Designing a Minibinder Against an Actinomycete Cupin

The target, a cupin from Actinomycetes, has the sequence: MFTYAFFVPAGVWDPPHHHCADVHLIVLSGELRLGIGEEFTPSAAETFPSGRFLHVPAGRAHFDGAEVDTVLIGTAVGPWSTEYVSSAWAEGG

The starting design, a 72-residue minibinder, has the sequence: SGPKMYPVTNKQLGKFMKDLAEAAKKGLSDKEKKAEMRKIIYEWMDDIGMDVKDFSEASINNMVDDLHKMFN

Computed backbone of the complex, before any changes:
């Protein structure tokens, strides 16, 4: 298990992807935007303000970003991987 | 330009959280508590290798406000 701080600059998004491990996050500051699925639809993303906790299960496709500078504290177990959905960038927005 | 990940030891995170909690428990005004928390944020950023220049003054102010709210 390892712990990290994760900085998401305002306006930056990560298109649909998944991880090989469970991800547990707390939003330390800002607002995390996160949506579930393989379709990149930022307008449908849920908003997680500071103080919120979230869990993204291993293998769960999601897309995430921020409208304001956002800092997360996260933990994960095992090797870190990110696997992008094959059409993630083709539909970009 | 993209998101950045900063490894954090349990000791570094623990010190950060402890310092914030102690600042929140003092019998200080909100303004004084926020001043203490701002200092703690800068120290933690330096400790874990976050560059303060990556954040605007407004973003740092928001972090102070968010952490003050979280610990009260």
């Amino acid at each position: 298990m390892f712990t990290y701080a994760f900085f998401v600059p305002a306006g930056v998004w990560d298109p649909p992807h998944h991880h090989c491990a469970d991800v547990h996050l707390i939003v330390l500051s800002g607002e995390l935007r996160l949506g579930i699925g393989e379709e990149f639809t930022p307008s449908a993303a849920e908003t997680f303000p500071s103080g919120r906790f979230l869990h993204v299960p291993a293998g769960r496709a999601h897309f995430d970003g921020a409208e304001v500078d956002t800092v997360l504290i996260g933990t994960a177990v095992g090797p870190w991987s990110t696997e992008y959905v094959s059409s993630a960038w083709a539909e970009g927005g | 330009s993209g998101p950045k990940m900063y490894p954090v030891t349990n000791k570094q995170l623990g010190k950060f959280m402890k310092d914030l909690a102690e600042a929140a428990k003092k019998g200080l005004s909100d303004k004084e508590k926020k001043a203490e928390m701002r200092k703690i944020i800068y120290e933690w950023m330096d400790d874990i290798g976050m560059d303060v220049k990556d954040f605007s003054e407004a973003s740092i102010n928001n972090m102070v406000d968010d952490l003050h709210k979280m610990f009260n």

The site lies mostly on the target's strands. A short binder strand and the adjoining loop pair with one of them, with binder Lys4, Tyr6 and Val8 making backbone hydrogen bonds to target Phe7, Ala5 and Thr3. The binder's helices cover a hydrophobic patch formed by target Leu28, Val71 and Ile73, and its third helix also hydrogen bonds to target Ser29, Gly30 and Asp69. All structures and binding outcomes here come from computation, not experiment. Each design is compared with its parent, the best design up to that point. Mutated positions always belong to the binder.

Pro3Met/Ile60Met is predicted to improve binding. Pro3, in the loop before the binder's strand, rests on target Phe6 and Val12. The longer, flexible methionine keeps both and also reaches target Val8, Trp13 and Asp14. Position 60, in the third helix, has no persistent target contact before or after, while binder Phe16 and Met50 lose their packing on target Leu28 and Val71, respectively. Wider coverage by Met3 is the likely benefit, although the mutations are not tested separately. This design becomes the parent.

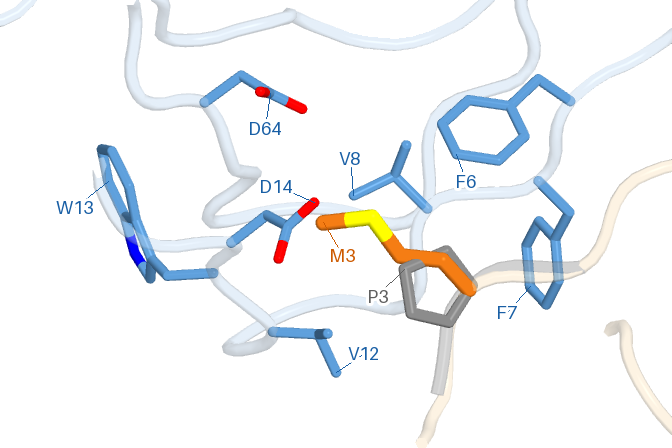
Pro3Met beside target Phe6, Val8, Val12, Trp13 and Asp14, with the old side chain gray, the new one orange and target residues blue. The close-ups each come from a single predicted structure, whose polar contacts are dashed; the text counts only contacts that most of the models share.

Met3Arg/Asp19Asn leaves predicted affinity essentially unchanged. Arg3 still lies against target Phe6, Val12 and Asp14, gives up Val8 and Trp13, and forms a salt bridge with target Asp64 and a hydrogen bond to its backbone. The new polar interactions may offset the lost packing. Position 19, in the first helix, makes no lasting target contact in either form. The parent is retained.

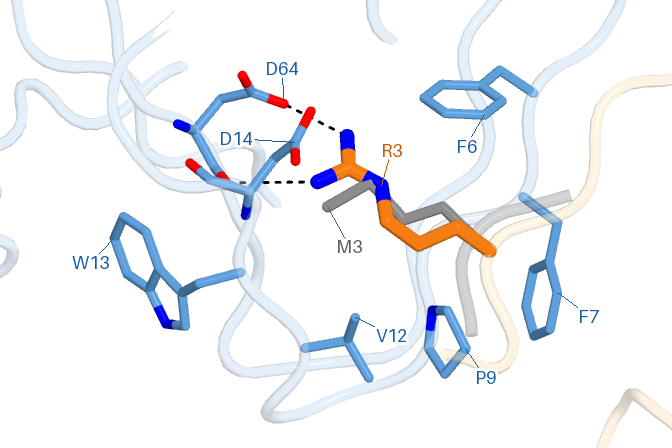
Met3Arg with target Phe6, Val12, Asp14 and Asp64.

Pro7Lys/Phe16Met has a neutral predicted effect. In the binder's strand, Pro7 only grazes target Thr3 and Tyr4, and lysine grazes Thr3 alone. In the first helix, Met16 settles against target Leu28, which Phe16 merely brushes, and binder Asn10 gains a hydrogen bond to target Thr3. These additions bring no net advantage, and neither mutation is kept.

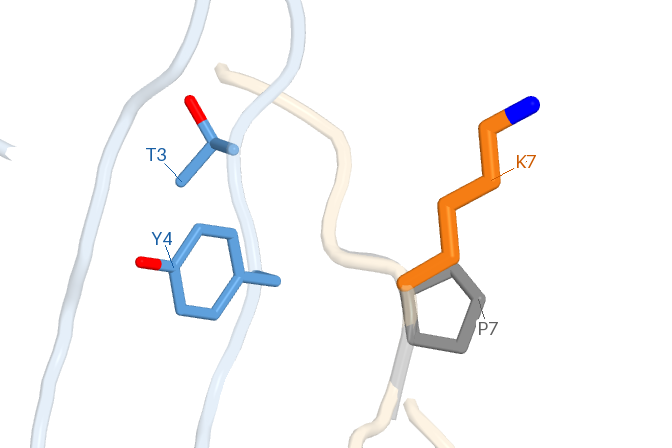
Pro7Lys near target Thr3 and Tyr4.

Met3Asp/Met17Phe is predicted to bind more weakly. The short aspartate retains only target Phe6 and Val8 as packing partners and puts a negative charge near target Asp14. Phe17, in the first helix, meets target Leu28 more fully than Met17 does, and binder Asp66 gains a hydrogen bond to target Ser50. Lost coverage and charge repulsion at position 3 plausibly outweigh these gains.

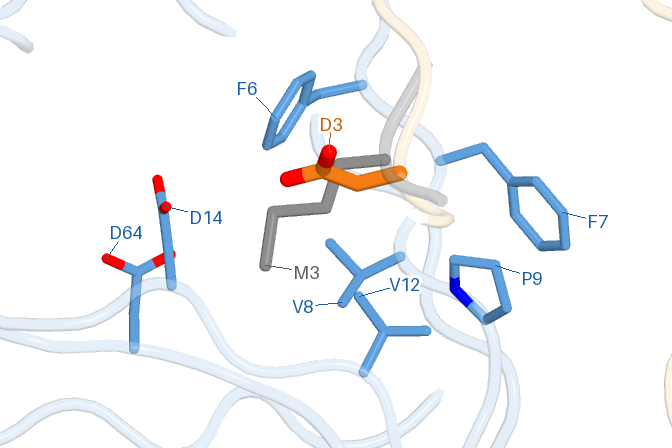
Met3Asp with target Phe6, Val8, Val12 and Asp14.

With Ile48Met/Asn62His, predicted affinity decreases. Met48, in the second helix, presses on target Ala5, which isoleucine scarcely reaches, but binder Tyr6 loses its own packing there. The methionine may therefore displace a neighbor instead of filling empty space. His62, in the third helix, only skims target Ser29 and Gly30, much as asparagine skims Ser29.

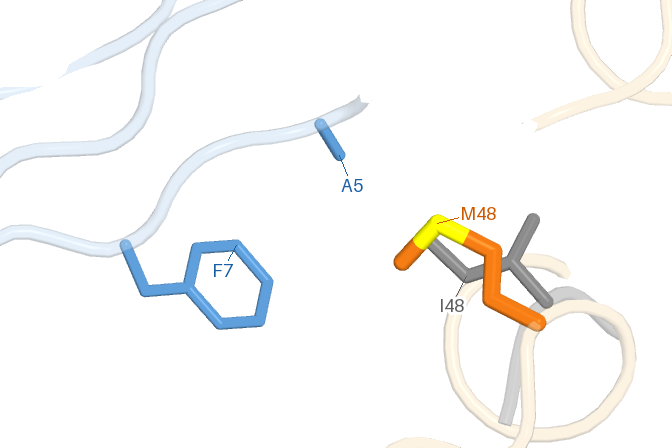
Ile48Met near target Ala5 and Phe7.

Met3Gln/Tyr6Leu is inferior by the score. Gln3 hydrogen bonds to target Asp64 and keeps Phe6 and Val8, but no longer covers Val12, Trp13 or Asp14. Leu6 preserves the backbone hydrogen bond to target Ala5 without the packing that tyrosine supplies. Both positions surrender surface contact, so either could be responsible.

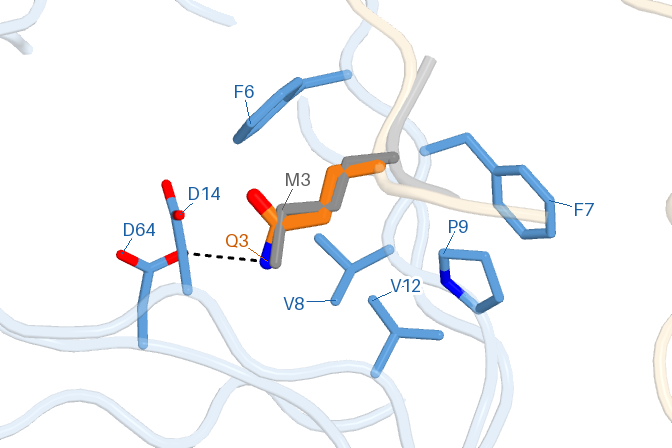
Met3Gln with target Phe6, Val8, Val12 and Asp64.

Lys4Gln/Met63Ser is predicted to impair binding severely. Gln4 maintains the backbone hydrogen bond to target Phe7. In the third helix, Met63 lies across target Leu28 and Ser29, whereas the small serine offers only a hydrogen bond to Ser29. Binder Met70 also loses target Leu28, and binder Met3 loses target Phe6. Uncovering the hydrophobic patch is the likeliest cause, since a hydrogen bond seldom repays the loss of buried nonpolar surface.

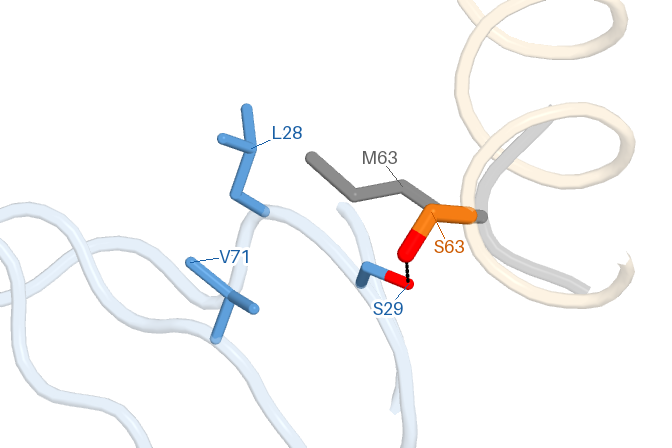
Met63Ser with target Leu28, Ser29 and Val71.

The predicted effect of Met3Glu/Leu67Phe is negative. Glu3 packs against target Val8 alone, with its carboxylate close to both Asp14 and Asp64 of the target. Phe67, in the third helix, contacts target Leu28 as leucine does, and binder Pro7 gains contact with target Tyr4. Together with the aspartate result, this suggests that an acid is poorly suited to position 3, though the bulkier Phe67 may contribute.

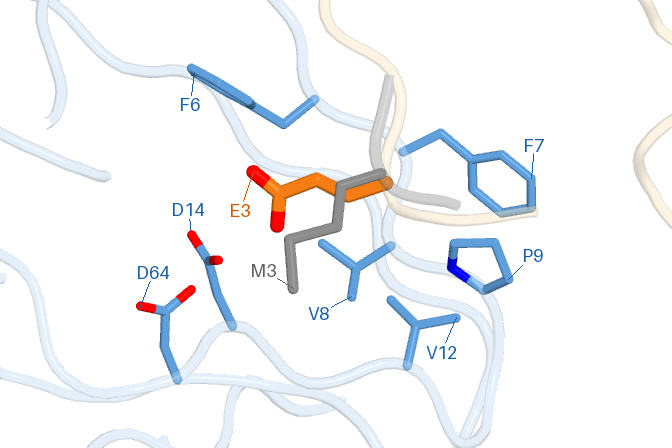
Met3Glu with target Val8, Asp14 and Asp64.

Pro7Arg/Asn62His is predicted to bind about as well as the parent, which stays in place. Arg7 trades glancing contacts with target Thr3 and Tyr4 for packing on target Phe2, while His62 remains marginal at target Ser29. Unless Arg7 masks a penalty, histidine is tolerated, which points to Met48 as the liability in Ile48Met/Asn62His.

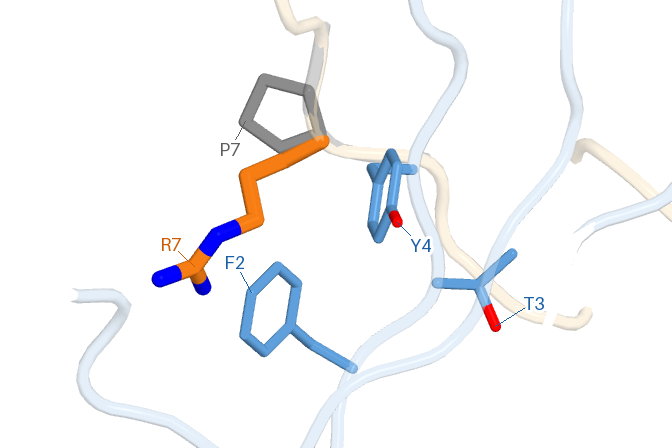
Pro7Arg near target Phe2, Thr3 and Tyr4.

Lys4Arg/Phe16Asn lowers predicted affinity. Arg4 conserves both the positive charge and the backbone bond to target Phe7. Asn16 loses the light touch of phenylalanine on target Leu28, although binder Met17 now packs there and binder Asn10 hydrogen bonds to target Thr3. The contacts explain little. Because methionine is tolerated at position 16, a hydrophobic residue there may help support the binder's own fold.

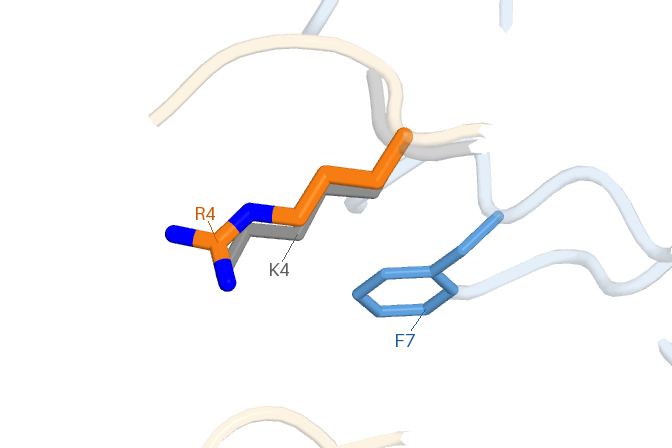
Lys4Arg beside target Phe7.

For Lys4Asn/Leu67Asp, the predicted effect is strongly negative. The backbone bond from position 4 to target Phe7 again survives, but Asp67 hardly reaches target Leu28. A carboxylate is costly to strip of water beside a hydrophobic surface, which may explain why this design suffers more than the one carrying Phe67. Binder Met3 also loses target Phe6, and a new hydrogen bond from binder Asp66 to target Ser50 does not compensate.

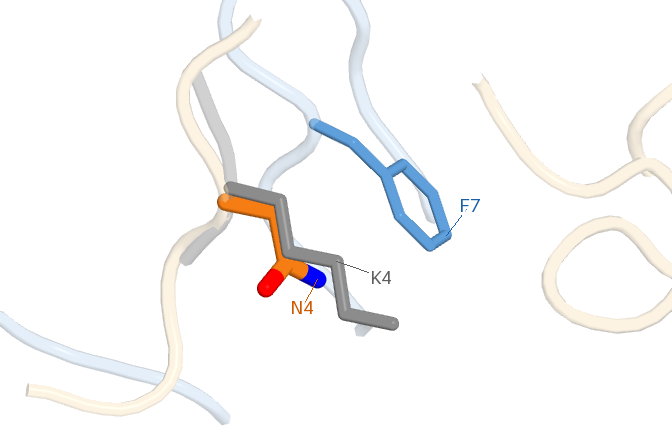
Lys4Asn beside target Phe7.

Leu13Met/Asn62Arg is predicted to bind more tightly. Met13, in the first helix, keeps the contact that leucine makes with target Ile73. Arg62 extends to target Val68, where its long aliphatic stem can provide packing that asparagine cannot. Binder Pro7 gains target Tyr4, binder Met63 gains target Val71, and binder Asp66 hydrogen bonds to target Ser50, while binder Met3 releases target Phe6 and Val12. A better-seated third helix is a reasonable explanation, but the credit belongs to the pair. This design is the new parent.

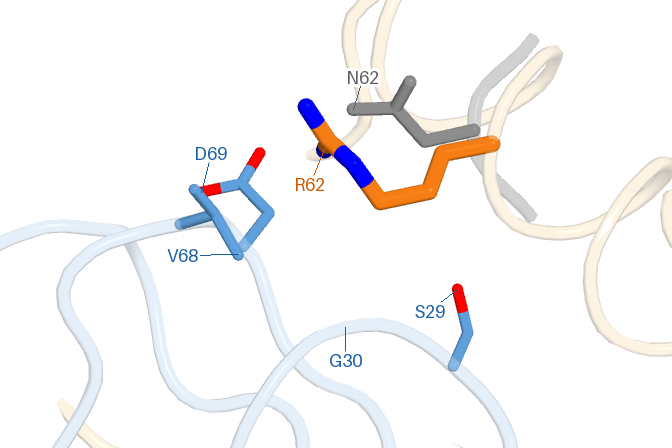
Asn62Arg with target Ser29, Gly30, Val68 and Asp69.

Trp44Phe/Arg62Asn is predicted to impair binding. From the second helix, the large indole of Trp44 spans target Ala5, Leu28 and Ile73, whereas phenylalanine only brushes Ile73. Restoring Asn62 also removes the contact with target Val68. Binder Phe16 and Met63 pick up target Leu28, but apparently cannot make up for the two losses.

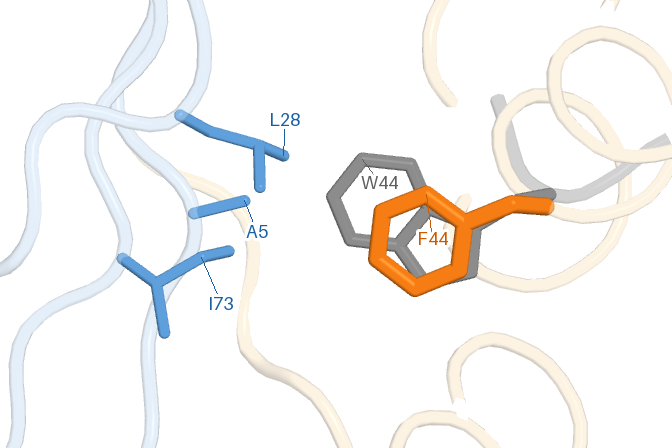
Trp44Phe with target Ala5, Leu28 and Ile73.

Asn10Arg/Asp54Glu makes little difference to predicted affinity, and the parent stands. In the first helix, Asn10 has only slight contact with target Thr3, and arginine has no consistent partner. In the loop before the third helix, Glu54 rests on target Phe7 just as aspartate does, conserving both contact and charge.

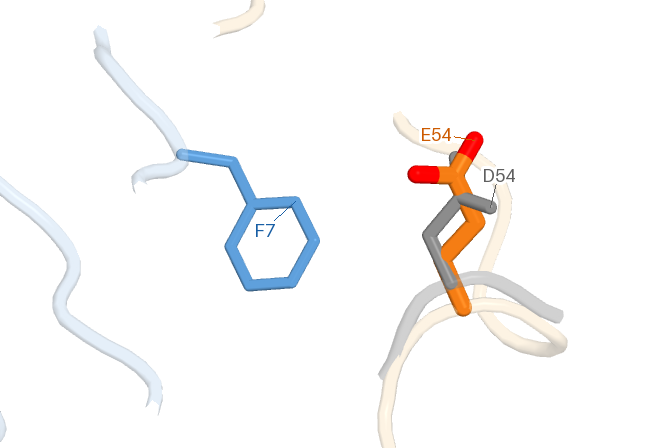
Asp54Glu beside target Phe7.

Predicted affinity decreases sharply with Phe16Arg/Asp54Asn. Asn54 still packs against target Phe7, but Arg16 loses touch with the target. Binder Met5, Pro7 and Val8 lose packing on target Trp80, Tyr4 and Thr3, respectively, despite gains between binder Met3 and target Val12 and between binder Asn10 and target Thr3. As with Asn16, a polar replacement may unsettle the fold, here loosening the strand region. A cost from removing the charge at position 54 cannot be excluded.

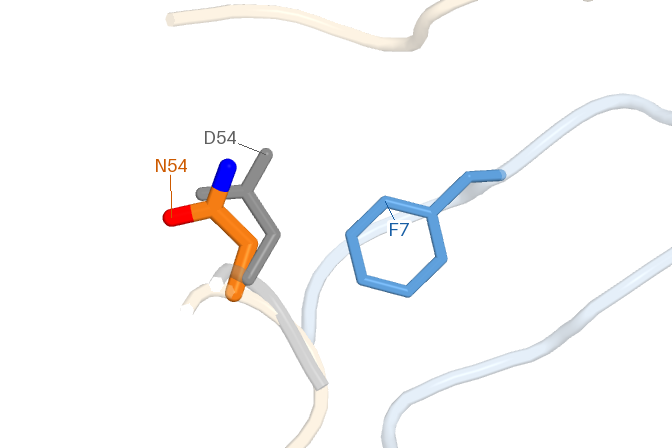
Asp54Asn beside target Phe7.

Ser59Trp/Asp66Ser, with both mutations in the third helix, is markedly inferior by the score. Trp59 packs on target Asp69 and Val71 but forfeits the serine's hydrogen bond to Asp69. Ser66 keeps a hydrogen bond to target Ser50 and adds one to the Leu28 backbone, yet loses those that aspartate makes to Ser29 and the Gly30 backbone. Binder Asp54 and Phe55 also lose target Phe7 and Val71, respectively. Broken polar anchors and crowding by tryptophan may both contribute, outweighing the packing regained by binder Met3 and Met63.

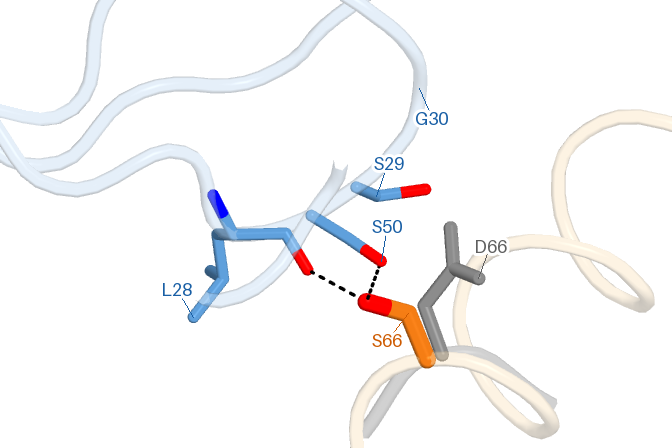
Asp66Ser with target Leu28, Ser29, Gly30 and Ser50.

Lys4Gly/Phe55Leu is predicted to bind more weakly. In its loop, Phe55 bridges target Phe7 and Val71, while the smaller leucine reaches only Phe7. Gly4 keeps the backbone bond to target Phe7, though glycine generally destabilizes strands. Either change could account for the decline, which occurs even as binder Met3 and Met63 regain target Val12 and Leu28, respectively.

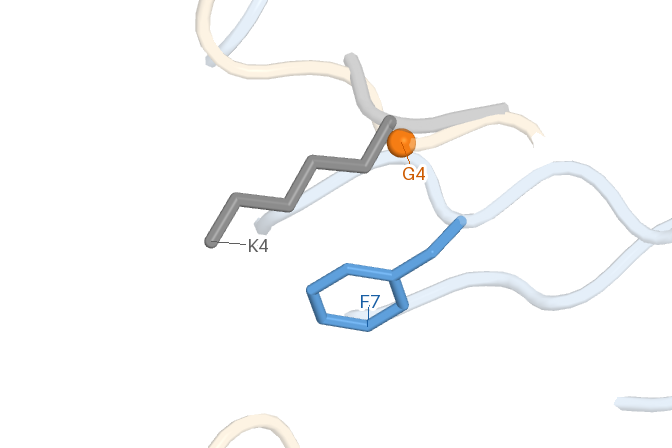
Lys4Gly beside target Phe7.

The best design overall carries Pro3Met/Leu13Met/Ile60Met/Asn62Arg. It is far superior to the starting design by the score, and its interface is predicted with confidence. Its sequence is: SGMKMYPVTNKQMGKFMKDLAEAAKKGLSDKEKKAEMRKIIYEWMDDIGMDVKDFSEASMNRMVDDLHKMFN

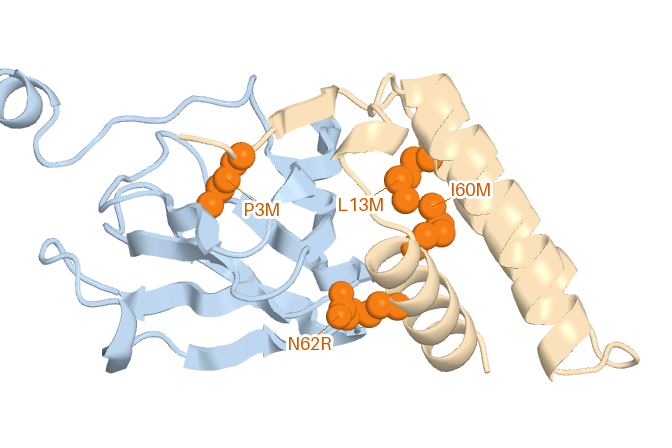
The final complex, with the target pale blue, the binder pale orange and the side chains that differ from the start as orange spheres.

For this target, the predictions favor a paired strand backed by broad hydrophobic coverage, with the caveat that every mutation is tested alongside another. Binder positions 4, 6 and 8 supply the backbone hydrogen bonds, and Tyr6 adds packing on target Ala5. Lysine remains the safest choice at position 4, since every design replacing it fares worse. Position 3 suits a long side chain, methionine or arginine, while acids near target Asp14 and Asp64 are disfavored.

The patch around target Leu28, Val71 and Ile73 calls for large aromatics at binder positions 44 and 55 and aliphatic residues at 13, 63, 67 and 70, with a hydrophobic residue retained at 16. At its edge, the predictions favor Ser59 and Asp66 as hydrogen-bonding partners and Arg62 reaching target Val68, while positions 7, 10 and 19 appear permissive. The changes to avoid are small or charged replacements over the hydrophobic patch, and added bulk that displaces an existing contact.